Biochemist: The residue that stands out at this site on TusA, a bacterial sulfur-carrier protein, is an aspartate near the start of the chain, gripped by two loops of a nanobody. Here are the two sequences.
Target, TusA: MPDRILDASGLHCPMPLLKTKLELNGMSPGQELEVIATDAGSARDIPAFLKLSSHELMSSSEADGCYHFVIRCGQR
Starting nanobody: QVQLVESGGGLVQAGGSLRLSCAASGRTSSNYSNGWFRQAPGKEREFVAAISYPSGRTYYADSVKGRFTISRDNAKNTVYLQMNSLKPEDTAVYYCAANPNKYIVPYRESDADYWGQGTQVTVSS

A model of the two together, with the target as the first chain:
Amino acid sequence: MPDRILDASGLHCPMPLLKTKLELNGMSPGQELEVIATDAGSARDIPAFLKLSSHELMSSSEADGCYHFVIRCGQR
Amino acid sequence: QVQLVESGGGLVQAGGSLRLSCAASGRTSSNYSNGWFRQAPGKEREFVAAISYPSGRTYYADSVKGRFTISRDNAKNTVYLQMNSLKPEDTAVYYCAANPNKYIVPYRESDADYWGQGTQVTVSS
């Protein structure tokens, strides 16, 4: 189970990404964050941000217009 | 600040049902993710169920899956916990909880800073 769950449903780009960054900044390396989003732009932007970061995308899924990401907080 | 008030507790026979309510009031009371926790005598408080805002995704402890259902009525600022097939092991004080950050689901005690006073549920054998 993740250490924290962020429900950013209904928020539009860039808010889901910004809230994801904020939560990760307050977390310790190795902790996991689940993010729920419904904005298609954010569903592309969150994984793209993670590829350029020390954070790791552990899983992603989509059902009924709802995107779920599990992110492991990275070192640095 | 948000105020949480639980109601609907009581005495019920094993196999019975109860519906708990958690009414929220305050400046932004309609916009929070909510959770239910319980504490039996001599035990630590444990997670029972949570519902996220705004998506309404639900989370359950393994011990209550299939028996308990959490739901929310946004117009009434009220979260419900329908408890079916109750067991004596479900006997506890049930607490409604929320996080100051409305986007954070309070499924861990550390994520829950707003708490109600609790409502007693007693399940007799």
């Amino acid at each position: 189970m993740p250490d924290r769950i962020l429900d950013a449903s209904g928020l539009h780009c860039p808010m889901p990404l910004l809230k994801t960054k904020l939560e990760l900044n307050g977390m310790s390396p190795g902790q996991e964050l689940e993010v729920i989003a419904t904005d298609a732009g954010s569903a592309r932007d969150i994984p793209a941000f993670l590829k350029l970061s020390s954070h790791e995308l552990m899983s992603s899924s989509e059902a009924d217009g709802c995107y779920h990401f599990v992110i492991r907080c990275g070192q640095r | 600040q948000v105020q949480l008030v639980e109601s609907g507790g009581g005495l019920v026979q094993a196999g019975g049902s109860l519906r708990l309510s958690c009414a929220a009031s305050g400046r932004t009371s309609s916009n929070y993710s909510n959770g239910w926790f319980r504490q039996a005598p001599g035990k630590e408080r444990e997670f029972v169920a949570a519902i996220s805002y705004p998506s309404g995704r639900t989370y359950y402890a393994d011990s209550v899956k299939g028996r308990f259902t959490i739901s929310r009525d946004n117009a009434k600022n009220t979260v419900y916990l329908q408890m079916n097939s109750l067991k004596p092991e479900d006997t506890a004080v049930y607490y409604c909880a929320a996080n100051p950050n409305k986007y954070i689901v309070p499924y861990r005690e550390s994520d829950a800073d707003y708490w109600g006073q609790g409502t007693q549920v007693t399940v007799s054998s």
Numbers run sequentially along each chain as shown, not by an antibody scheme. What holds that aspartate, Asp7?

Structural biologist: In the starting model, binder Ser52 and Ser55 in CDR2 hydrogen-bond to it, and Tyr103 in CDR3 pairs with it backbone to backbone. Nearby, binder Val105 pairs the same way with target Ile5, while Arg57, Arg108 and Asp111 form salt bridges with target Glu34, Asp3 and Arg4. Keep in mind that the structures and the binding outcomes are all computed; nobody has measured any of them.

Biochemist: Trial 1 changes both loops at Asp7. Predict the consequence of S52Y + Y103D for target engagement.

Structural biologist: Probably weaker engagement, so the starting design stays the current lead. Ser52 hydrogen-bonds to Asp7, and Tyr103 packs on Asp7, Leu11 and Lys19 besides its backbone pairing. The variant has no reliably modelled pose, so its new contacts can't be read. One plausible factor is that Asp103 brings a negative charge towards a negative Asp7, but the pair can't be separated.

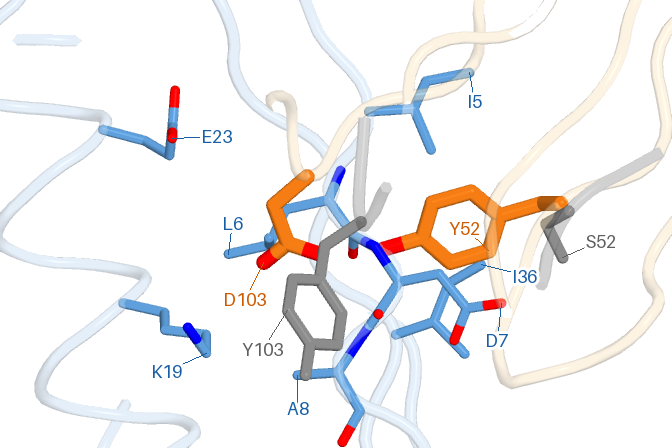
S52Y + Y103D laid onto the earlier design's pose, with the old side chains in gray, the new ones in orange, and target residues including Asp7 and Lys19 in blue. The close-ups each come from a single predicted structure, whose polar contacts are dashed; some don't hold up in repeat predictions, and the text doesn't count them.

Biochemist: Trial 2 goes to the far end of CDR3. Does D111E reduce binding to the target?

Structural biologist: No, predicted binding holds, and the current lead is unchanged. Asp111 forms a salt bridge with target Arg4, and Glu111 forms it too. The likely reason is simple: both side chains carry the same negative charge, and the extra length costs nothing visible here.

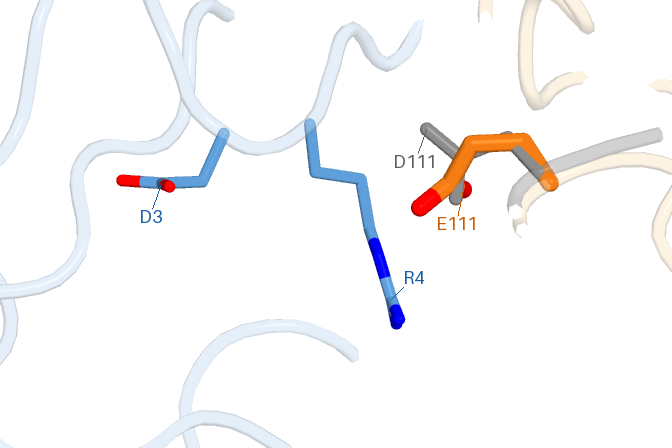
D111E beside target residues Asp3 and Arg4.

Biochemist: Trial 3 returns to CDR2. So if I introduce S52K + S55T, does binding go down?

Structural biologist: Yes, it is predicted to drop, and the current lead stays. Both serines hydrogen-bond to Asp7, Ser55 through its backbone as well as its side chain. No dependable pose emerges for the variant. Lys52 has the charge to attract Asp7, so attraction alone evidently doesn't rescue this pair; the added bulk may be the difficulty.

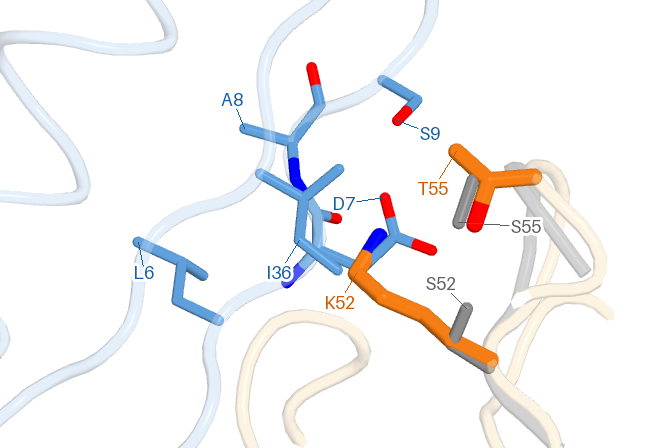
S52K + S55T laid onto the earlier design's pose, near target residues Asp7, Ala8 and Ser9.

Biochemist: Trial 4 is a single substitution in CDR3. When you have a moment, I would like to know how the Y103N variant compares with the current lead in its affinity for the target.

Structural biologist: It is predicted to outperform it, and becomes the current lead. The backbone pairing with Asp7 survives. The tyrosine ring's packing on Asp7 and Leu11 goes, while Asn103 keeps touching Lys19 and adds a hydrogen bond to it. Elsewhere, binder Tyr59 gains a hydrogen bond to target Glu34 and Asn101 loses one to Glu23. As the only change, Y103N earns the credit; a compact, polar, uncharged side chain seems to suit this polar spot.

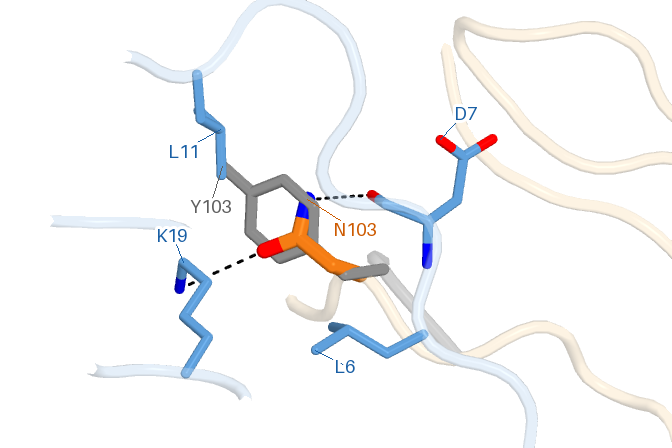
Y103N beside target residues Leu6, Asp7, Leu11 and Lys19.

Biochemist: Trial 5 spans both loops. What's the binding verdict on S52P + R108G + D111W?

Structural biologist: Unfavorable: much weaker predicted binding, and the Asn103 design remains the current lead. Three polar anchors are replaced at once: Ser52 on Asp7, Arg108 on Asp3 and Asp111 on Arg4. None of the replacements can form a salt bridge, which probably matters, and the model finds no trustworthy pose. How the blame divides is unknown.

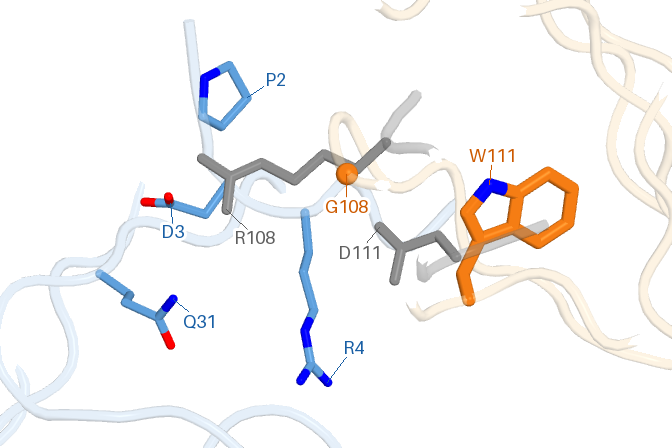
R108G and D111W beside target residues Pro2, Asp3, Arg4 and Gln31.

Biochemist: Trial 6 pairs a new CDR3 substitution with one we have seen. Predict the consequence of Y107M + D111E for target engagement.

Structural biologist: Probably no change in engagement, so the current lead stays. Tyr107 packs on target Met1, Pro2 and Ile5; Met107 has no lasting contact. Glu111 keeps the salt bridge with Arg4 but sits near the like-charged Glu23. The whole pose shifts: Tyr59 trades Ile5 and Glu34 for Met1, Arg57 trades His68 for Ile5, and Asn31 hydrogen-bonds to the backbone of Ser9. Those gains may offset the losses.

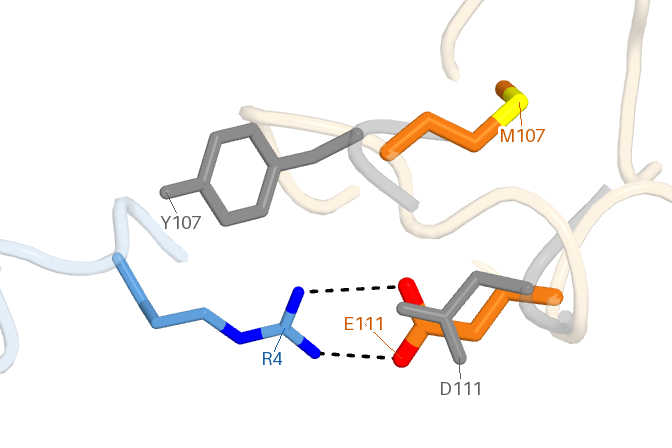
Y107M + D111E with the old binder laid onto the new pose, near target Arg4.

Biochemist: Trial 7 touches CDR2 twice and CDR3 once. Does S55N + Y59V + Y107R reduce binding to the target?

Structural biologist: Yes, by a wide margin in the predictions, and the current lead holds its place. Ser55 bonds to Asp7, Tyr59 packs on Ile5 and bonds to Glu34, and Tyr107 packs on Met1, Pro2 and Ile5. The variant's pose is too uncertain to show what replaces them. Valine's side chain can't hydrogen-bond to Glu34, which may contribute, but no single substitution can be blamed.

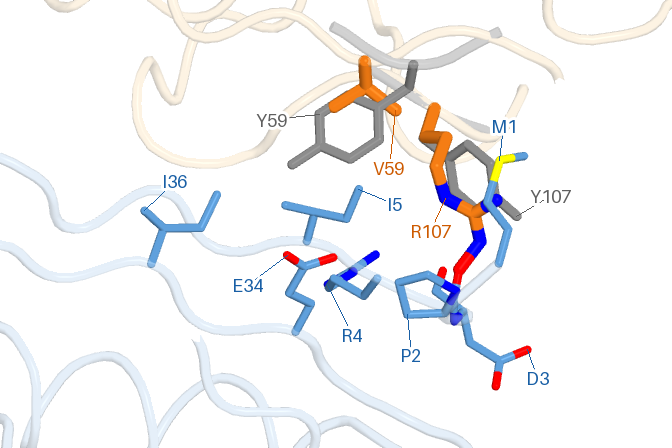
Y59V and Y107R beside target residues including Met1, Ile5 and Glu34.

Biochemist: Trial 8 is a single substitution in CDR3. So if I introduce N101D, does binding go down?

Structural biologist: No, it is predicted to hold steady, and the current lead stays. Asn101 has had no lasting target contact since Y103N came in, and Asp101 has none either. With nothing touched before or after, a neutral result is unsurprising.

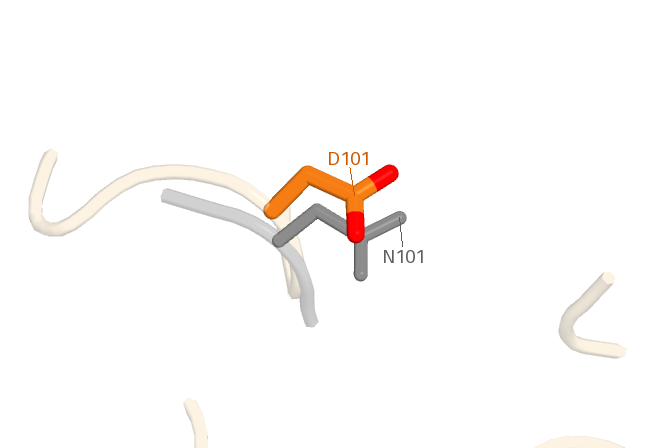
N101D, with no target residue close enough to be drawn.

Biochemist: Trial 9 changes two CDR3 residues that do touch the target. When you have a moment, I would like to know how the I104L + R108W variant compares with the current lead in its affinity for the target.

Structural biologist: It is predicted to fall short, so the current lead is kept. Leu104 still packs on Leu6 and Glu23 but no longer on Arg4. Trp108 keeps packing on Asp3 and hydrogen-bonds to the backbone of Pro2 and Asp3, yet the salt bridge with Asp3 is gone. Losing that charge pairing is a likely contributor, though the two substitutions are not separated.

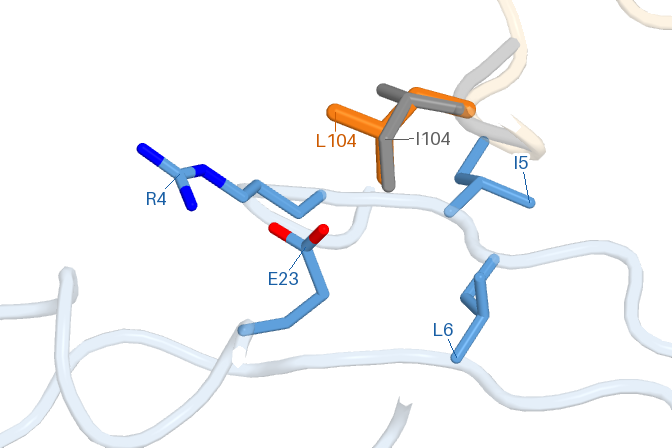
I104L beside target residues Arg4, Ile5, Leu6 and Glu23.

Biochemist: Trial 10 takes neighbours at the end of CDR3. What's the binding verdict on S110E + D111Q?

Structural biologist: Favorable: stronger predicted binding, and this pair joins Asn103 in the current lead. Glu110 touches nothing, as Ser110 did. Gln111 gives up the salt bridge with Arg4 and hydrogen-bonds to the backbone of Asp3 instead. Ile104 loses its packing on Arg4, and Arg108 its hydrogen bond to Asp3's backbone. The contacts don't clearly explain the gain, and the credit can't be divided.

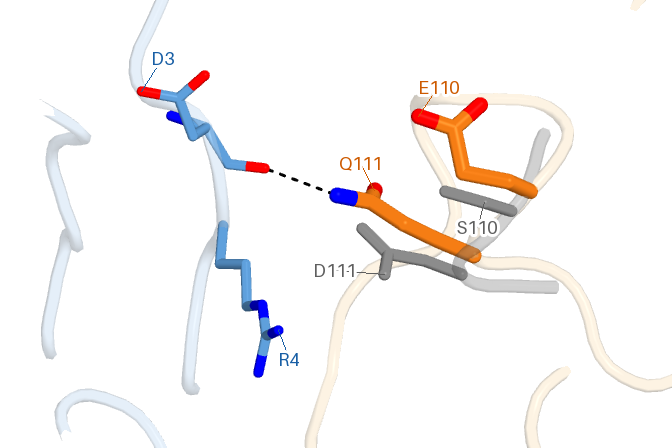
S110E + D111Q beside target residues Asp3 and Arg4.

Biochemist: Trial 11 stays in CDR3 and brings back two substitutions in new company. Predict the consequence of P100A + N101D + Y107R for target engagement.

Structural biologist: Probably stronger engagement, and all three enter the current lead. Asp101 now forms a salt bridge with target Lys19, a natural match of charges and a possible source of the gain. Arg107 packs only on Met1, where Tyr107 also reached Arg4, Ile5 and the backbone of Pro2 and Asp3. Residue 100 touches nothing either way. Phe47 gains Met1 and Tyr59 gains packing on Glu34, while Asn103 lets go of Lys19.

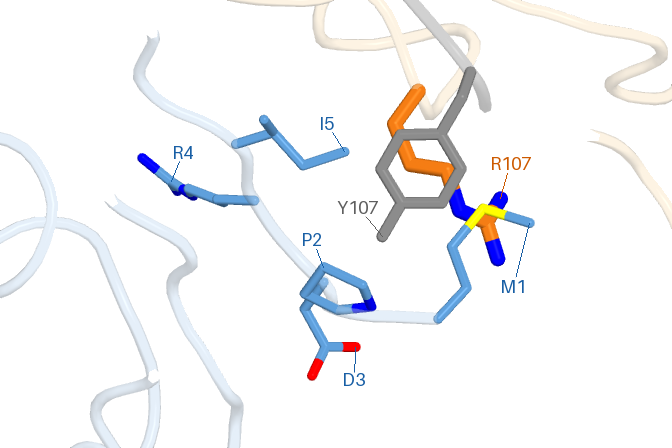
Y107R beside target residues Met1, Pro2, Asp3, Arg4 and Ile5.

Biochemist: Trial 12 puts aspartate back at 111, with changes in CDR1 and CDR3. Does T28G + N99S + Q111D reduce binding to the target?

Structural biologist: Yes, the predictions have it dropping, and the current lead stays. Asp111 regains the salt bridge with Arg4 but gives up Gln111's hydrogen bond to the backbone of Asp3. Residues 28 and 99 touch nothing before or after. Binder Asp101 now lies near target Glu23, and repulsion between those like charges may be part of the cost.

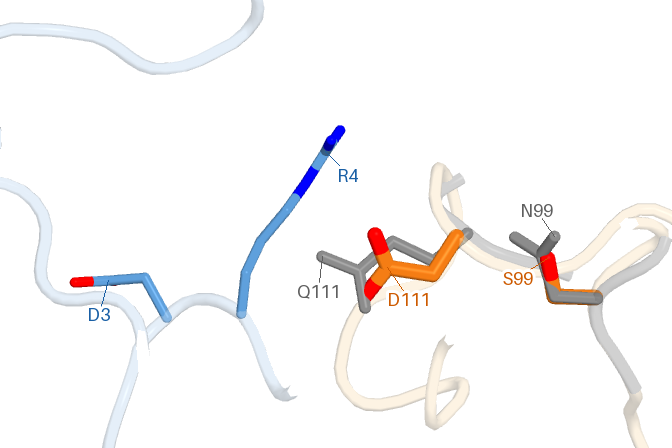
N99S and Q111D beside target residues Asp3 and Arg4.

Biochemist: Trial 13 works on the CDR3 stretch along Ile5. So if I introduce V105Q + R107W, does binding go down?

Structural biologist: Yes, sharply, according to the predictions, so the current lead is retained. Yet the contacts look healthy. Gln105 keeps both the backbone pairing and the packing on Ile5, and Trp107 spreads over Met1, Pro2, Asp3 and Ile5 with a hydrogen bond to Pro2's backbone. Nothing in them explains the fall. More surface touched is evidently no guarantee of a better prediction.

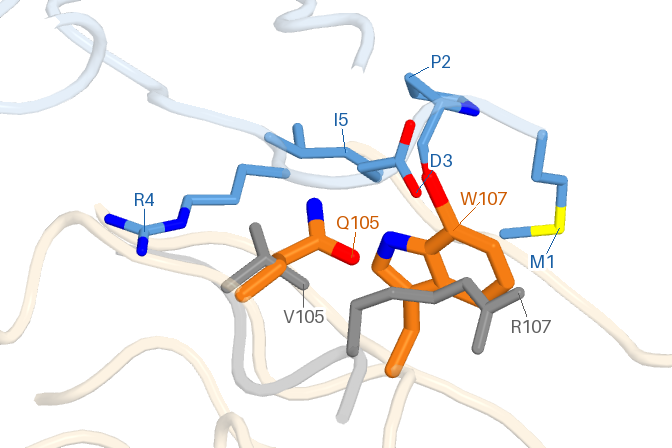
V105Q + R107W beside target residues Met1, Pro2, Asp3, Arg4 and Ile5.

Biochemist: Trial 14 puts one substitution in each CDR. When you have a moment, I would like to know how the N34T + G56N + E109P variant compares with the current lead in its affinity for the target.

Structural biologist: It is predicted to do better, and it takes over as the current lead. Residues 34 and 109 have no lasting contact before or after, and residue 56 only grazes Asp7 in both designs. The one recorded change is a loss, Arg57's packing on His68. The contacts therefore leave the gain unexplained.

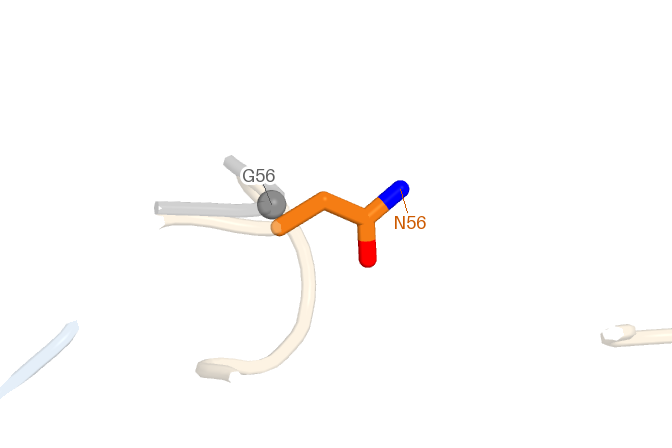
G56N, with no target residue close enough to be drawn.

Biochemist: Trial 15 tests position 52 by itself. What's the binding verdict on S52R?

Structural biologist: Unfavorable: far weaker predicted binding, and the current lead stands. Ser52 hydrogen-bonds to Asp7 and packs on it; with Arg52 the model can't settle on a pose. This time the loss belongs to one substitution. Arginine's charge should attract Asp7, so the likelier problem is its size where a small serine fits.

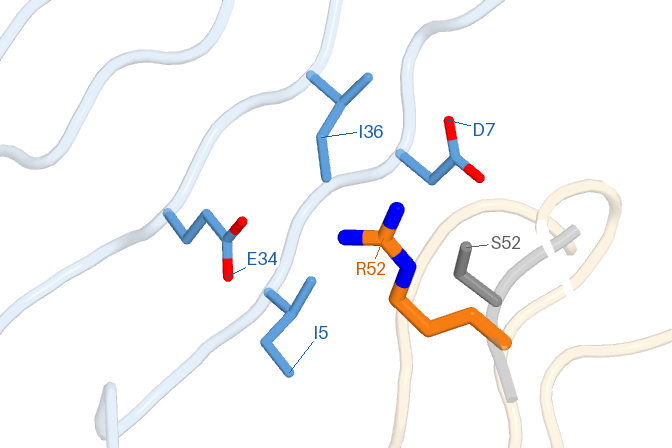
S52R beside target residues Ile5, Asp7, Glu34 and Ile36.

Biochemist: Trial 16 combines two CDR2 substitutions with another at 103. Predict the consequence of Y53R + N56Q + N103I for target engagement.

Structural biologist: Probably much weaker engagement; the current lead is untouched. Residues 53 and 56 make only marginal contact with Asp7 in either design. Ile103 keeps the backbone pairing and packs on Leu6, Asp7 and Lys19, but loses the hydrogen bond that Asn103's side chain makes to Asp7's backbone. A greasy side chain can't replace that bond, which may matter, though the three came together.

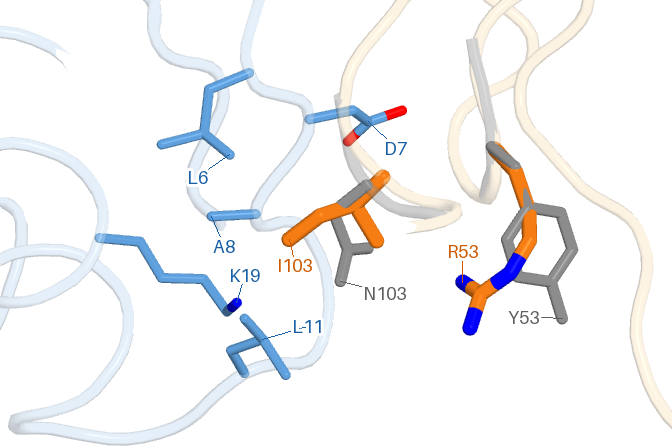
Y53R and N103I beside target residues Leu6, Asp7, Ala8, Leu11 and Lys19.

Biochemist: Trial 17 covers CDR1 and CDR2. Does N31D + Y53A reduce binding to the target?

Structural biologist: No, it is predicted to increase it, and the pair enters the current lead. Asp31 touches nothing, and Ala53 gives up tyrosine's faint contact with Asp7. Around them, binder Pro54 now packs on Asp7, Asn103 on Lys19 and Arg107 on Ile5, while Gln111 loses its hydrogen bond to Asp3's backbone. Trimming the bulky ring may let the neighbours settle closer, but the pair isn't separated.

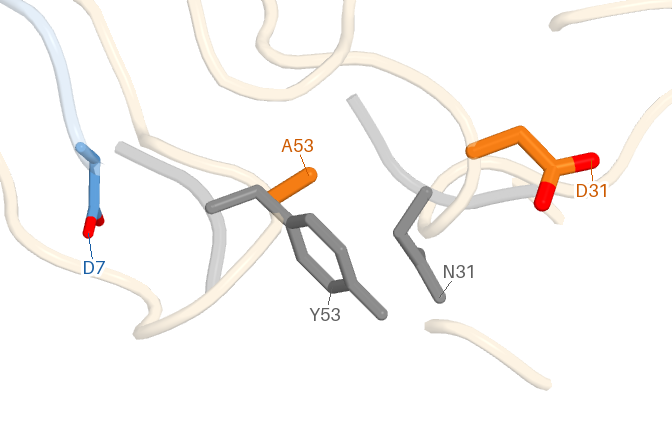
N31D + Y53A beside target Asp7.

Biochemist: Trial 18 puts three earlier residues back into CDR3. So if I introduce N103Y + P109E + Q111D, does binding go down?

Structural biologist: Yes, it is predicted to drop, and the current lead stays. Tyr103 keeps the backbone pairing and packs on Asp7, Leu11 and Lys19, but the side-chain hydrogen bond to Asp7's backbone goes. Asp111 exchanges packing on Arg4 for a salt bridge with it. Residue 109 touches nothing either way. The loss of Asn103 probably contributes, since Y103N alone was predicted to help.

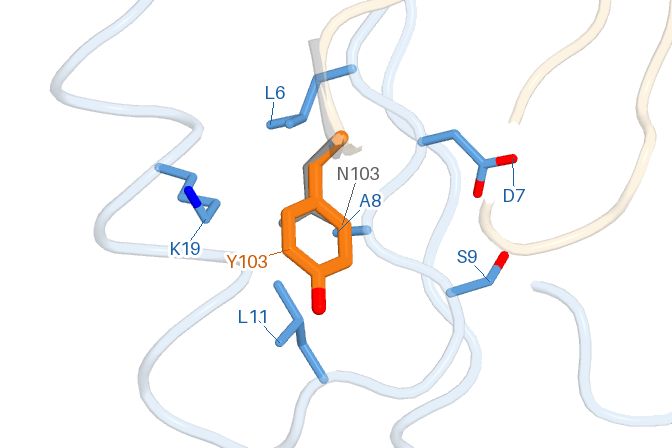
N103Y beside target residues including Asp7, Leu11 and Lys19.

Biochemist: That was the last trial. Which design finishes best?

Structural biologist: The one from trial 17, predicted to bind far better than the start, with a confidently modelled interface.
Final design: QVQLVESGGGLVQAGGSLRLSCAASGRTSSDYSTGWFRQAPGKEREFVAAISAPSNRTYYADSVKGRFTISRDNAKNTVYLQMNSLKPEDTAVYYCAANADKNIVPRRPEQADYWGQGTQVTVSS

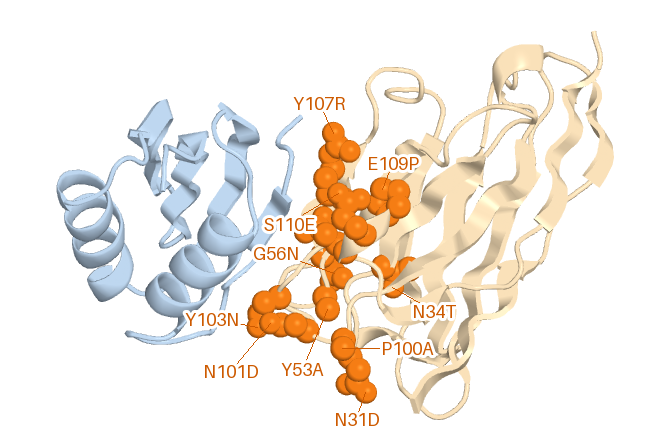
The whole final complex, with the target in pale blue, the binder in pale orange, and the side chains that differ from the start as orange spheres.

Biochemist: So what does this target want from a binder?

Structural biologist: First, a small polar grip on Asp7. The predictions favor serine at 52: arginine alone loses badly, and tyrosine, lysine and proline all sit in losing combinations. Serine at 55 also looks worth keeping, though its replacements were never tested alone.

At 103, they favor asparagine, which pairs with Asp7 through its backbone and reaches Asp7 and Lys19 with its side chain. Aspartate, isoleucine and a return to tyrosine all appear in losing sets.

Along Ile5, keep Val105 and Tyr59, with the caution that their replacements came in groups. Arg108 answers the negative Asp3, and both sets that removed it lost. Asp101 can pair with Lys19, but was neutral alone in an earlier lead.

Two positions depend on their surroundings. Arginine at 107 appears in both a losing and a winning set. At 111, glutamine arrived with a gain and aspartate's returns came with losses, so a salt bridge with Arg4 isn't essential.

Avoid bulk at 52, and don't judge a substitution by how much surface it covers. Several predicted gains involve residues that never touch the target, and the contacts can't say why.